Refining a minibinder against a bacterial TIR domain

A lone tryptophan sits in a loop beside a helical stretch of leucines, small residues and charged side chains. Together they form the binding site considered here, on a TIR domain-containing protein from Microbacteriaceae. The minibinder, 65 residues long, faces it with two helices and their connecting loop.

Target sequence: MTKHIFLSFVEEDLALVRLFRGQAKNKKSALEFDDYSVKEPYNSTNATYIRSQISAKIRAASVTIVLIGDDTHKSEWVEWEIAKSVELGNKVIGVRLKAGVITPAALTNVRARVIGWDIDAIVLAIG

Starting binder: DSDIYAARDQLLDAIEENPDGTDERIFEIAKRVYKALKASESASDEQRDRLYRLLQELIEAIRNQ

Predicted complex (target, then binder):
């Protein structure tokens, strides 16, 4: 059964995120992803509009996957996206893009599972 | 050498153009290469050229499946 995924990540990780999405499509996994969102700084004058657009994408998804790189734990957008995902009823998991990453506190606070980069394991974890 | 990031993106394009699946070992190598690209900012030109050639080999491997 196809699962609609909202991906939460920092722009510094975009190349790895593209590889992750490509691998999932090439394995013909049940994971289906929306298009990327362009984000301005968290406190910009456009932030209210950007939040409404991100909220719509989260609402259209059933699962939020946070792709965790070196800087993900510092991102206010990722923190907000995790909180919004829980509010809107998505299942939330973290996926480590590499060894040694710091798990965002927002994931720990909602007791989200955090697993490694393994497409088959991710599909099983999201059910 | 300025083309290494273009090759990175071309590898992703090649993956997306081959929907019948890519050998899993190619993805494992690509993960390592992509992670090494960030570290390569301080690497020698010779080391970056090796990464570029590896990216080209991965692209060719996908095309020949």
């Amino acid at each position: 059964m196809t699962k609609h995924i909202f991906l939460s990540f920092v722009e510094e990780d975009l190349a790895l995120v593209r590889l992750f999405r490509g691998q999932a499509k090439n394995k013909k996994s049940a994971l289906e992803f929306d298009d990327y969102s362009v984000k301005e700084p968290y406190n910009s004058t456009n932030a209210t509009y950007i939040r409404s657009q991100i909220s719509a994408k989260i609402r259209a998804a059933s699962v939020t996957i946070v792709l965790i790189g070196d800087d993900t734990h510092k991102s206010e957008w990722v923190e907000w996206e995790i909180a919004k995902s829980v509010e809107l009823g998505n299942k939330v998991i973290g996926v480590r893009l590499k060894a040694g990453v710091i798990t965002p506190a927002a994931l720990t606070n909602v007791r989200a599972r955090v697993i490694g980069w393994d497409i088959d394991a991710i599909v099983l974890a999201i059910g | 050498d300025s083309d290494i990031y273009a090759a990175r993106d071309q590898l992703l394009d090649a993956i997306e153009e081959n929907p019948d699946g890519t050998d899993e070992r190619i993805f494992e190598i690509a993960k390592r290469v992509y992670k090494a690209l960030k570290a390569s900012e301080s690497a020698s030109d010779e080391q970056r050229d090796r990464l570029y050639r590896l990216l080209q080999e991965l692209i060719e491997a996908i095309r020949n499946q």

All structures and binding outcomes here are computed, and none has been measured. Each design mutates the incumbent, the best binder so far, and is compared with it.

1. The first design combines E16→L in helix 1 with T22→L in the loop. E16 has no steady partner, while T22 hydrogen-bonds through the backbone to target N26. If both mutations are made, predicted binding is poorer, and they are dropped. The complex cannot be placed reliably, so neither leucine can be singled out.

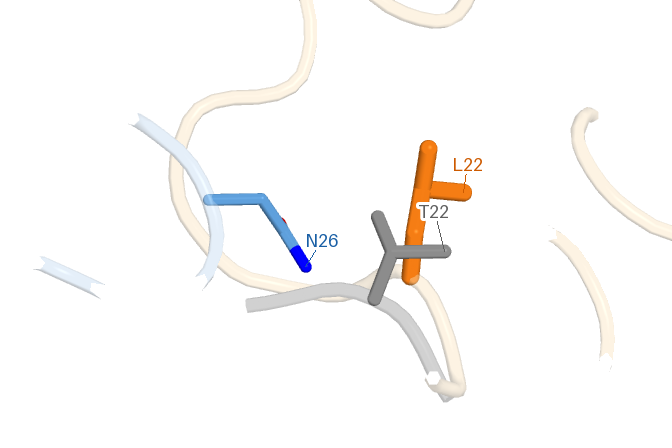
T22→L near target N26, with the old side chain gray, the new one orange and the target blue, as in all close-ups. Only one of the repeated predictions is pictured each time, with dashes for its possible hydrogen bonds; some don't hold up in repeat predictions, and the text doesn't count them.

2. F27→Q changes a helix 2 ring that rests against target L19, G22, Q23 and N26. Once glutamine is in the sequence, expected affinity is far lower, and F27 stays. No dependable pose emerges. Glycine leaves an open patch on the target helix, which a flat, nonpolar ring probably covers better than a flexible amide.

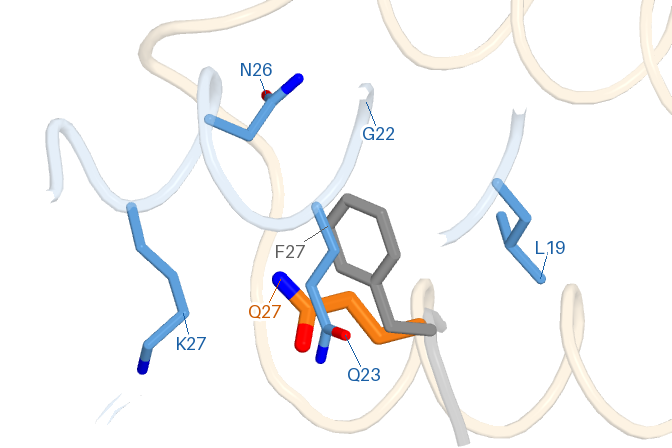
F27→Q, laid onto the earlier pose, with target L19, G22, Q23, N26 and K27.

3. F27→W enlarges that ring, and K38→V removes a helix 2 salt bridge to target D70. Modelled binding drops sharply, and both are discarded. The pose is uncertain; crowding by the indole, the missing charge or both could be responsible.

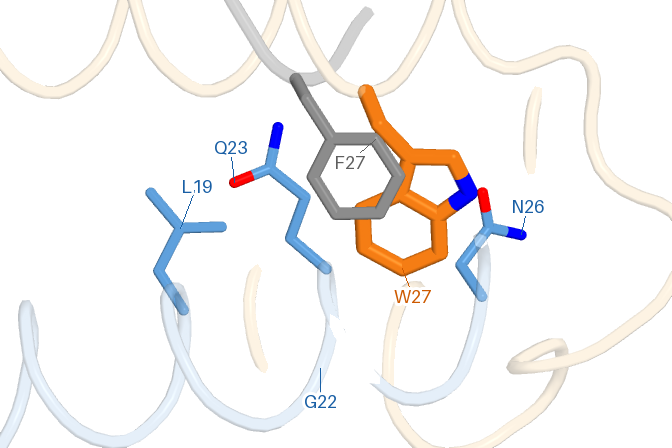
F27→W with target L19, G22, Q23 and N26.

4. D13→F replaces the helix 1 aspartate that forms a salt bridge with target R18. The mutation greatly weakens predicted affinity and is rejected. There is no trustworthy pose to inspect, but the arginine seems to prefer an acidic partner to a bulky neutral one.

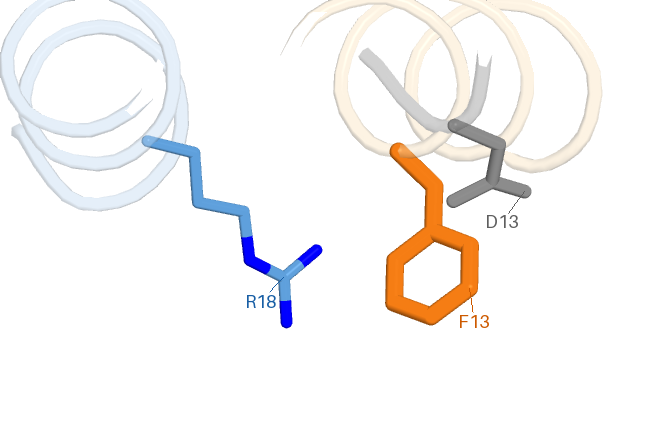
D13→F beside target R18.

5. L12→T shortens a helix 1 side chain lying against target R18 and L19, while F27→Y adds a hydroxyl to the ring over target G22. With both made, binding is likely to be far poorer, so the incumbent stands. The binder finds no settled position. Each mutation brings polarity into a largely nonpolar contact, and either might be costly.

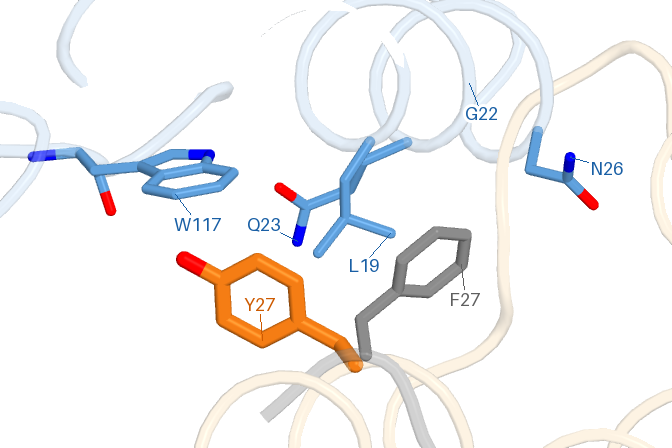
F27→Y, laid onto the earlier pose, with target L19, G22, Q23, N26 and W117.

6. K31→Q alters a helix 2 lysine that leans on target L19 and W117. With glutamine in place, computed affinity is about unchanged, and the lysine is retained. Q31 reaches the same residues, although binder E24 loses its hydrogen bond to target Q23. The contact apparently relies more on the side chain's carbon stem than on its charge.

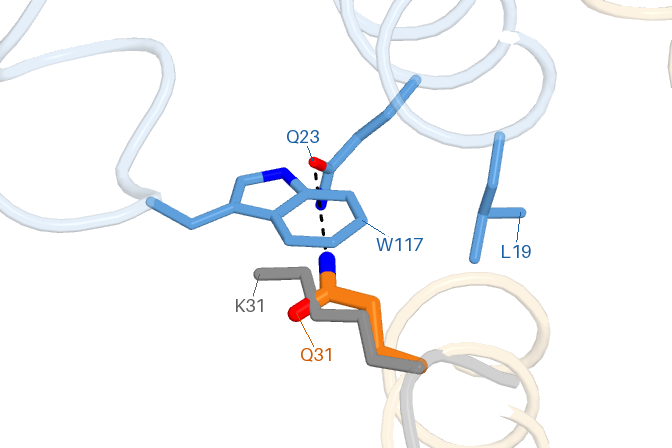
K31→Q with target L19, Q23 and W117.

7. D9→K reverses a helix 1 charge that just grazes target R18, and E24→A removes the helix 2 hydrogen bond to target Q23. Binding falls steeply, per the model, and neither is kept. The pose is unreliable. Repulsion between lysine and arginine is plausible, but the two mutations are not separated.

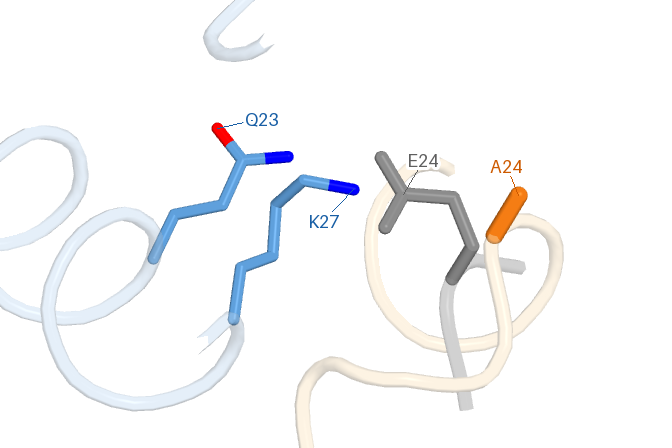
E24→A, laid onto the earlier pose, with target Q23 and K27.

8. L12→R changes only the leucine against target R18 and L19. It greatly weakens predicted affinity, and L12 remains. No convincing complex forms in the model. Arginine would bring positive charge beside target R18 and disrupt a nonpolar contact; like the threonine of design 5, it is probably too polar here.

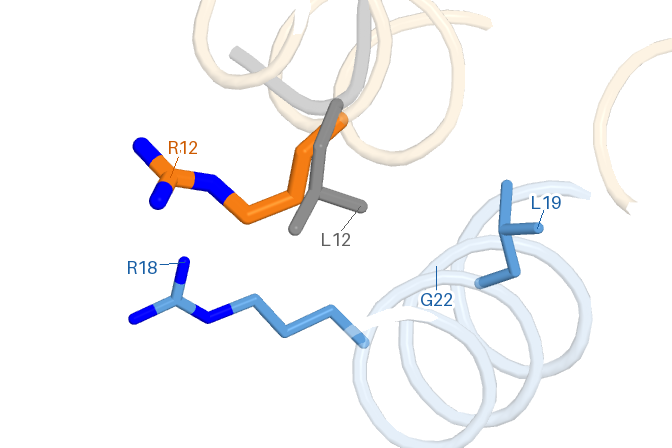
L12→R with target R18, L19 and G22.

9. D20→E lengthens the loop aspartate that pairs with target K28. If this mutation is made, binding is likely to be far better, and the design becomes the incumbent. E20 gives up that salt bridge and only brushes target K25 and N26. Elsewhere, binder P19 replaces I15 against target G22, binder E28 replaces E24 in bonding to target Q23, and binder K38 pairs with target D13. The gain may come from this reseating, since E20's own contacts do not explain it.

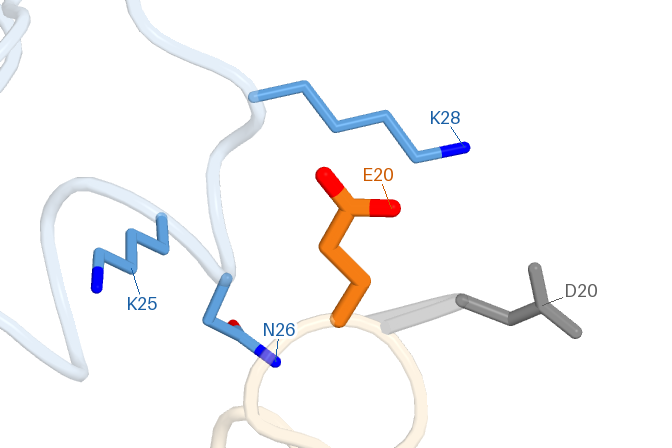
D20→E with target K25, N26 and K28.

10. F27→M and A30→G alter two helix 2 residues that both touch target L19. Once they are in the sequence, expected affinity is far lower, and both are set aside. The pose is again doubtful. Methionine lacks the flat ring, while glycine removes a methyl group and tends to loosen helices, so either could contribute.

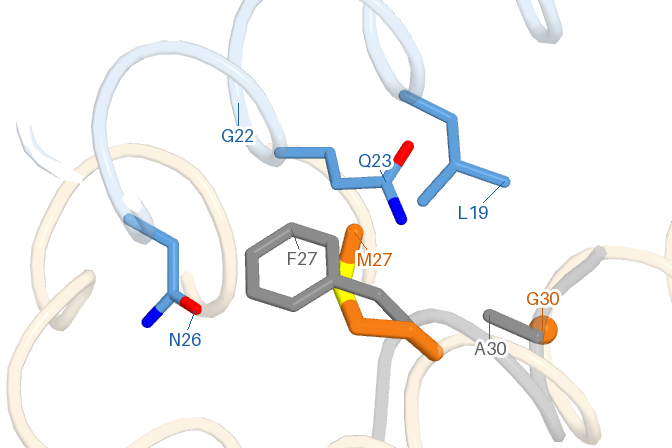
F27→M and A30→G with target L19, G22, Q23 and N26.

11. T22→Q changes the loop residue bonded to target N26, and A30→L enlarges the alanine against target L19. Modelled binding drops, and the incumbent is unchanged. Both positions keep their partners, and binder E16 now touches target R18. However, binder K31 leaves target L19, K35 leaves target K98, and K38 loses its salt bridge to target D13. The leucine may wedge helix 2 outward, though it is not tested alone.

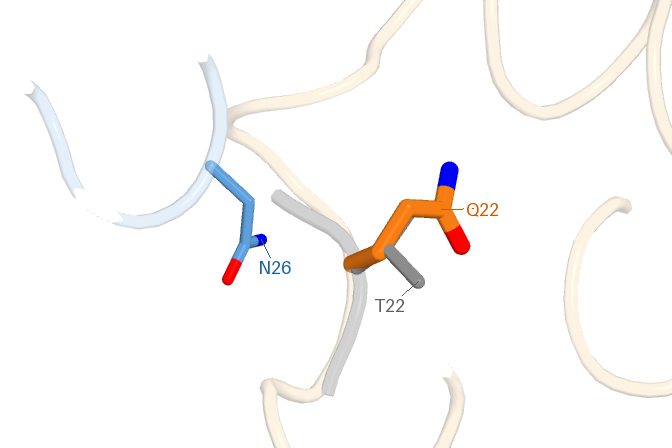
T22→Q beside target N26.

12. K38→I and A39→Y lie farther along helix 2, where K38 pairs with target D13 and A39 has no steady contact. The pair improves predicted affinity and is carried forward. I38 nestles against target E12 and L16, while Y39 hydrogen-bonds to target D13 and touches target L16, D70 and K98. Binder Y34 gains contact with target L19, and binder K35 meets target L16 and bonds to the backbone of target L97. Together, the mutations seem to trade a salt bridge for broader burial around target L16.

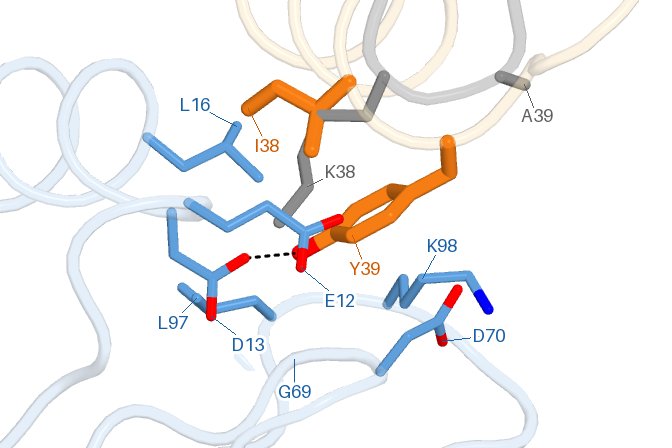
A39→Y and K38→I, with the old binder laid onto the new pose, among target E12, D13, L16, G69, D70, L97 and K98.

13. K31→R keeps the positive charge against target L19 and W117. If it is made, predicted binding is far poorer, so K31 stays. R31 touches the same residues, but binder K35 and I38 lose target L16, and K35 loses its bond to target L97. Since glutamine was tolerated earlier, the broad guanidinium group may be the problem.

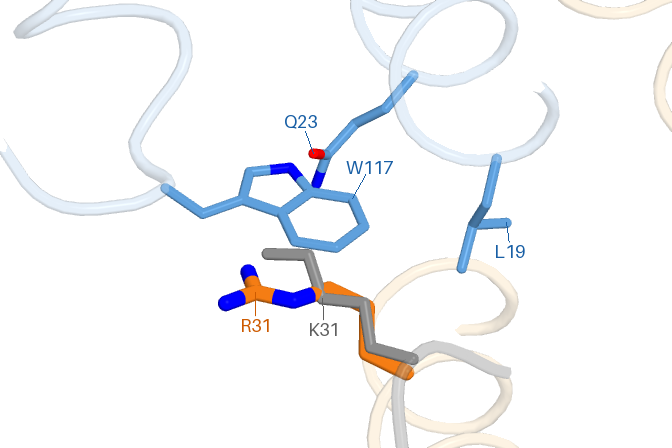
K31→R with target L19, Q23 and W117.

14. D9→E extends the acid that skims target R18, and K31→R again replaces the lysine against target L19 and W117. With both in the sequence, computed affinity is far lower, and neither is adopted. E9 forms a salt bridge with target R18 and R31 keeps its neighbors, so the contacts do not explain the fall. Design 13 points to R31, with the new bridge unable to compensate.

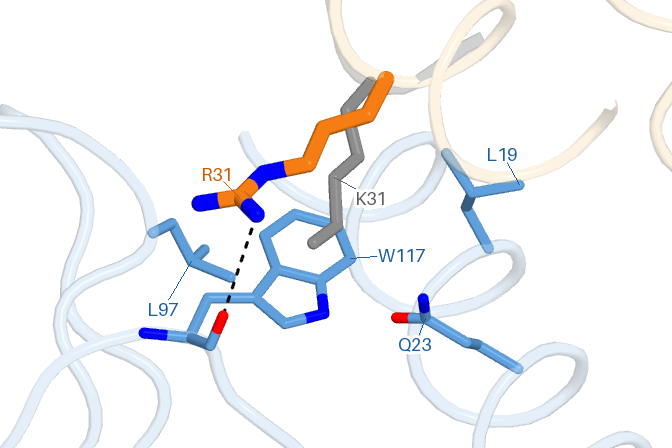
K31→R with target L19, Q23, L97 and W117.

15. T22→I changes the loop residue bonded to target N26, and Y34→L changes a helix 2 ring against target A15, L16 and L19. Binding rises, per the model, giving a new incumbent. Both positions keep their partners, leaving the cause unclear. Leucine may fit the aliphatic patch more snugly, or isoleucine may steady the loop while preserving threonine's branched shape.

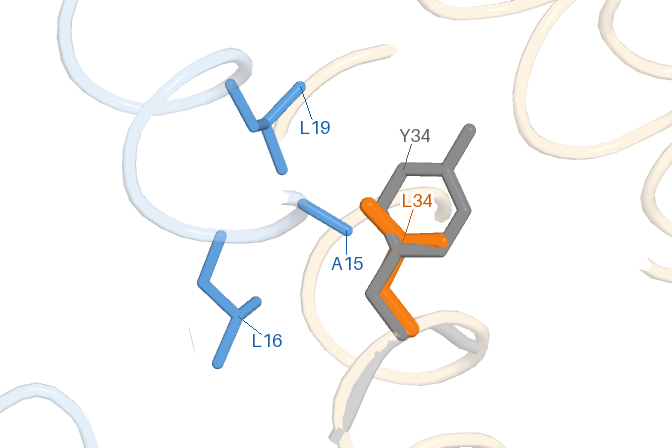
Y34→L with target A15, L16 and L19.

16. E20→Y replaces the loop glutamate, which by now rests against target K28. This leaves predicted affinity about as it is, and E20 is kept. Y20 lies along target K25 and K28. Binder I15 takes target G22 back from P19, and binder E28 loses its bond to target Q23. These changes may cancel, and an acid appears unnecessary here.

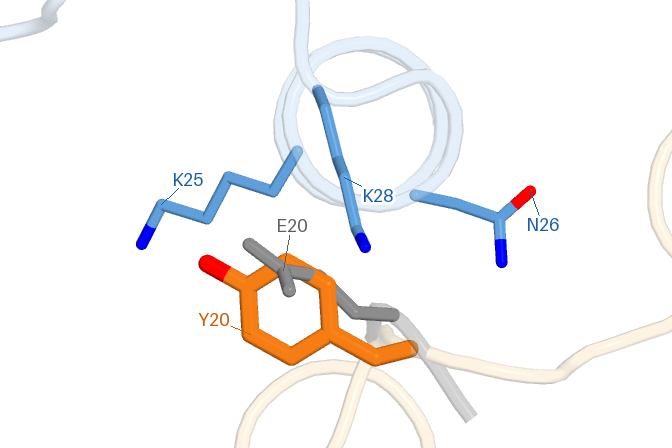
E20→Y with target K25, N26 and K28.

17. E24→Q neutralizes a helix 2 residue that now only grazes target N26 and K27. If it is made, binding is likely to be comparable, and the incumbent stands. Q24 is equally peripheral, which probably explains why the charge matters little.

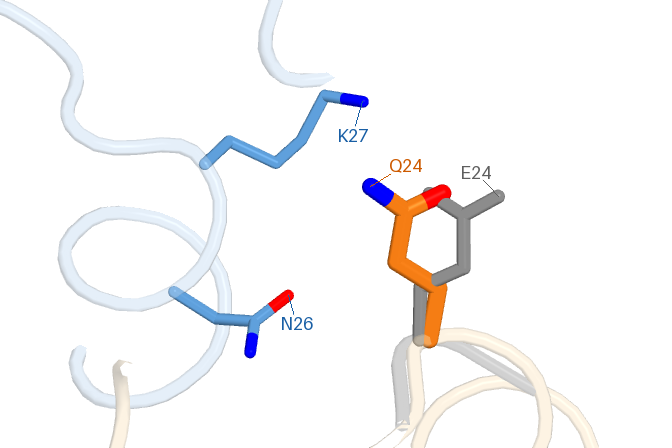
E24→Q near target N26 and K27.

The best design overall is design 15, carrying D20→E, T22→I, Y34→L, K38→I and A39→Y. It is predicted to bind far better than the start, with a confidently modelled interface.

Final binder: DSDIYAARDQLLDAIEENPEGIDERIFEIAKRVLKALIYSESASDEQRDRLYRLLQELIEAIRNQ

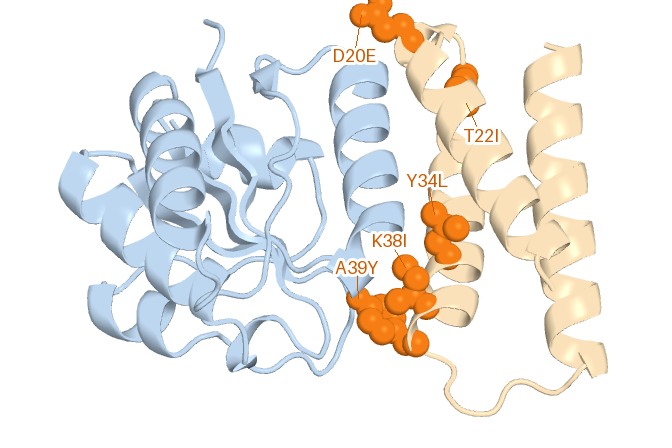
The whole final complex, with the target pale blue, the binder pale orange and side chains that differ from the start as orange spheres.

The predictions favor a binder that covers target A15, L16, L19 and G22 with well-fitted nonpolar side chains: phenylalanine at binder position 27, leucine at 12 and, on evidence from paired mutations, alanine at 30, leucine at 34 and isoleucine at 38. A slim lysine or glutamine at 31 suits target W117.

Around that core, they favor an acid at binder position 13 facing target R18, and a tyrosine at 39, tested only alongside I38, reaching target D13. The binder loop holds target N26 through backbone hydrogen bonds and does better with glutamate than aspartate at 20, where tyrosine is also tolerated. Position 24 accepts an acid or an amide. The models argue against arginine at 12 or 31, an aromatic ring at 13 and replacing F27, for which every substitution tried, alone or paired, gives far poorer predicted binding.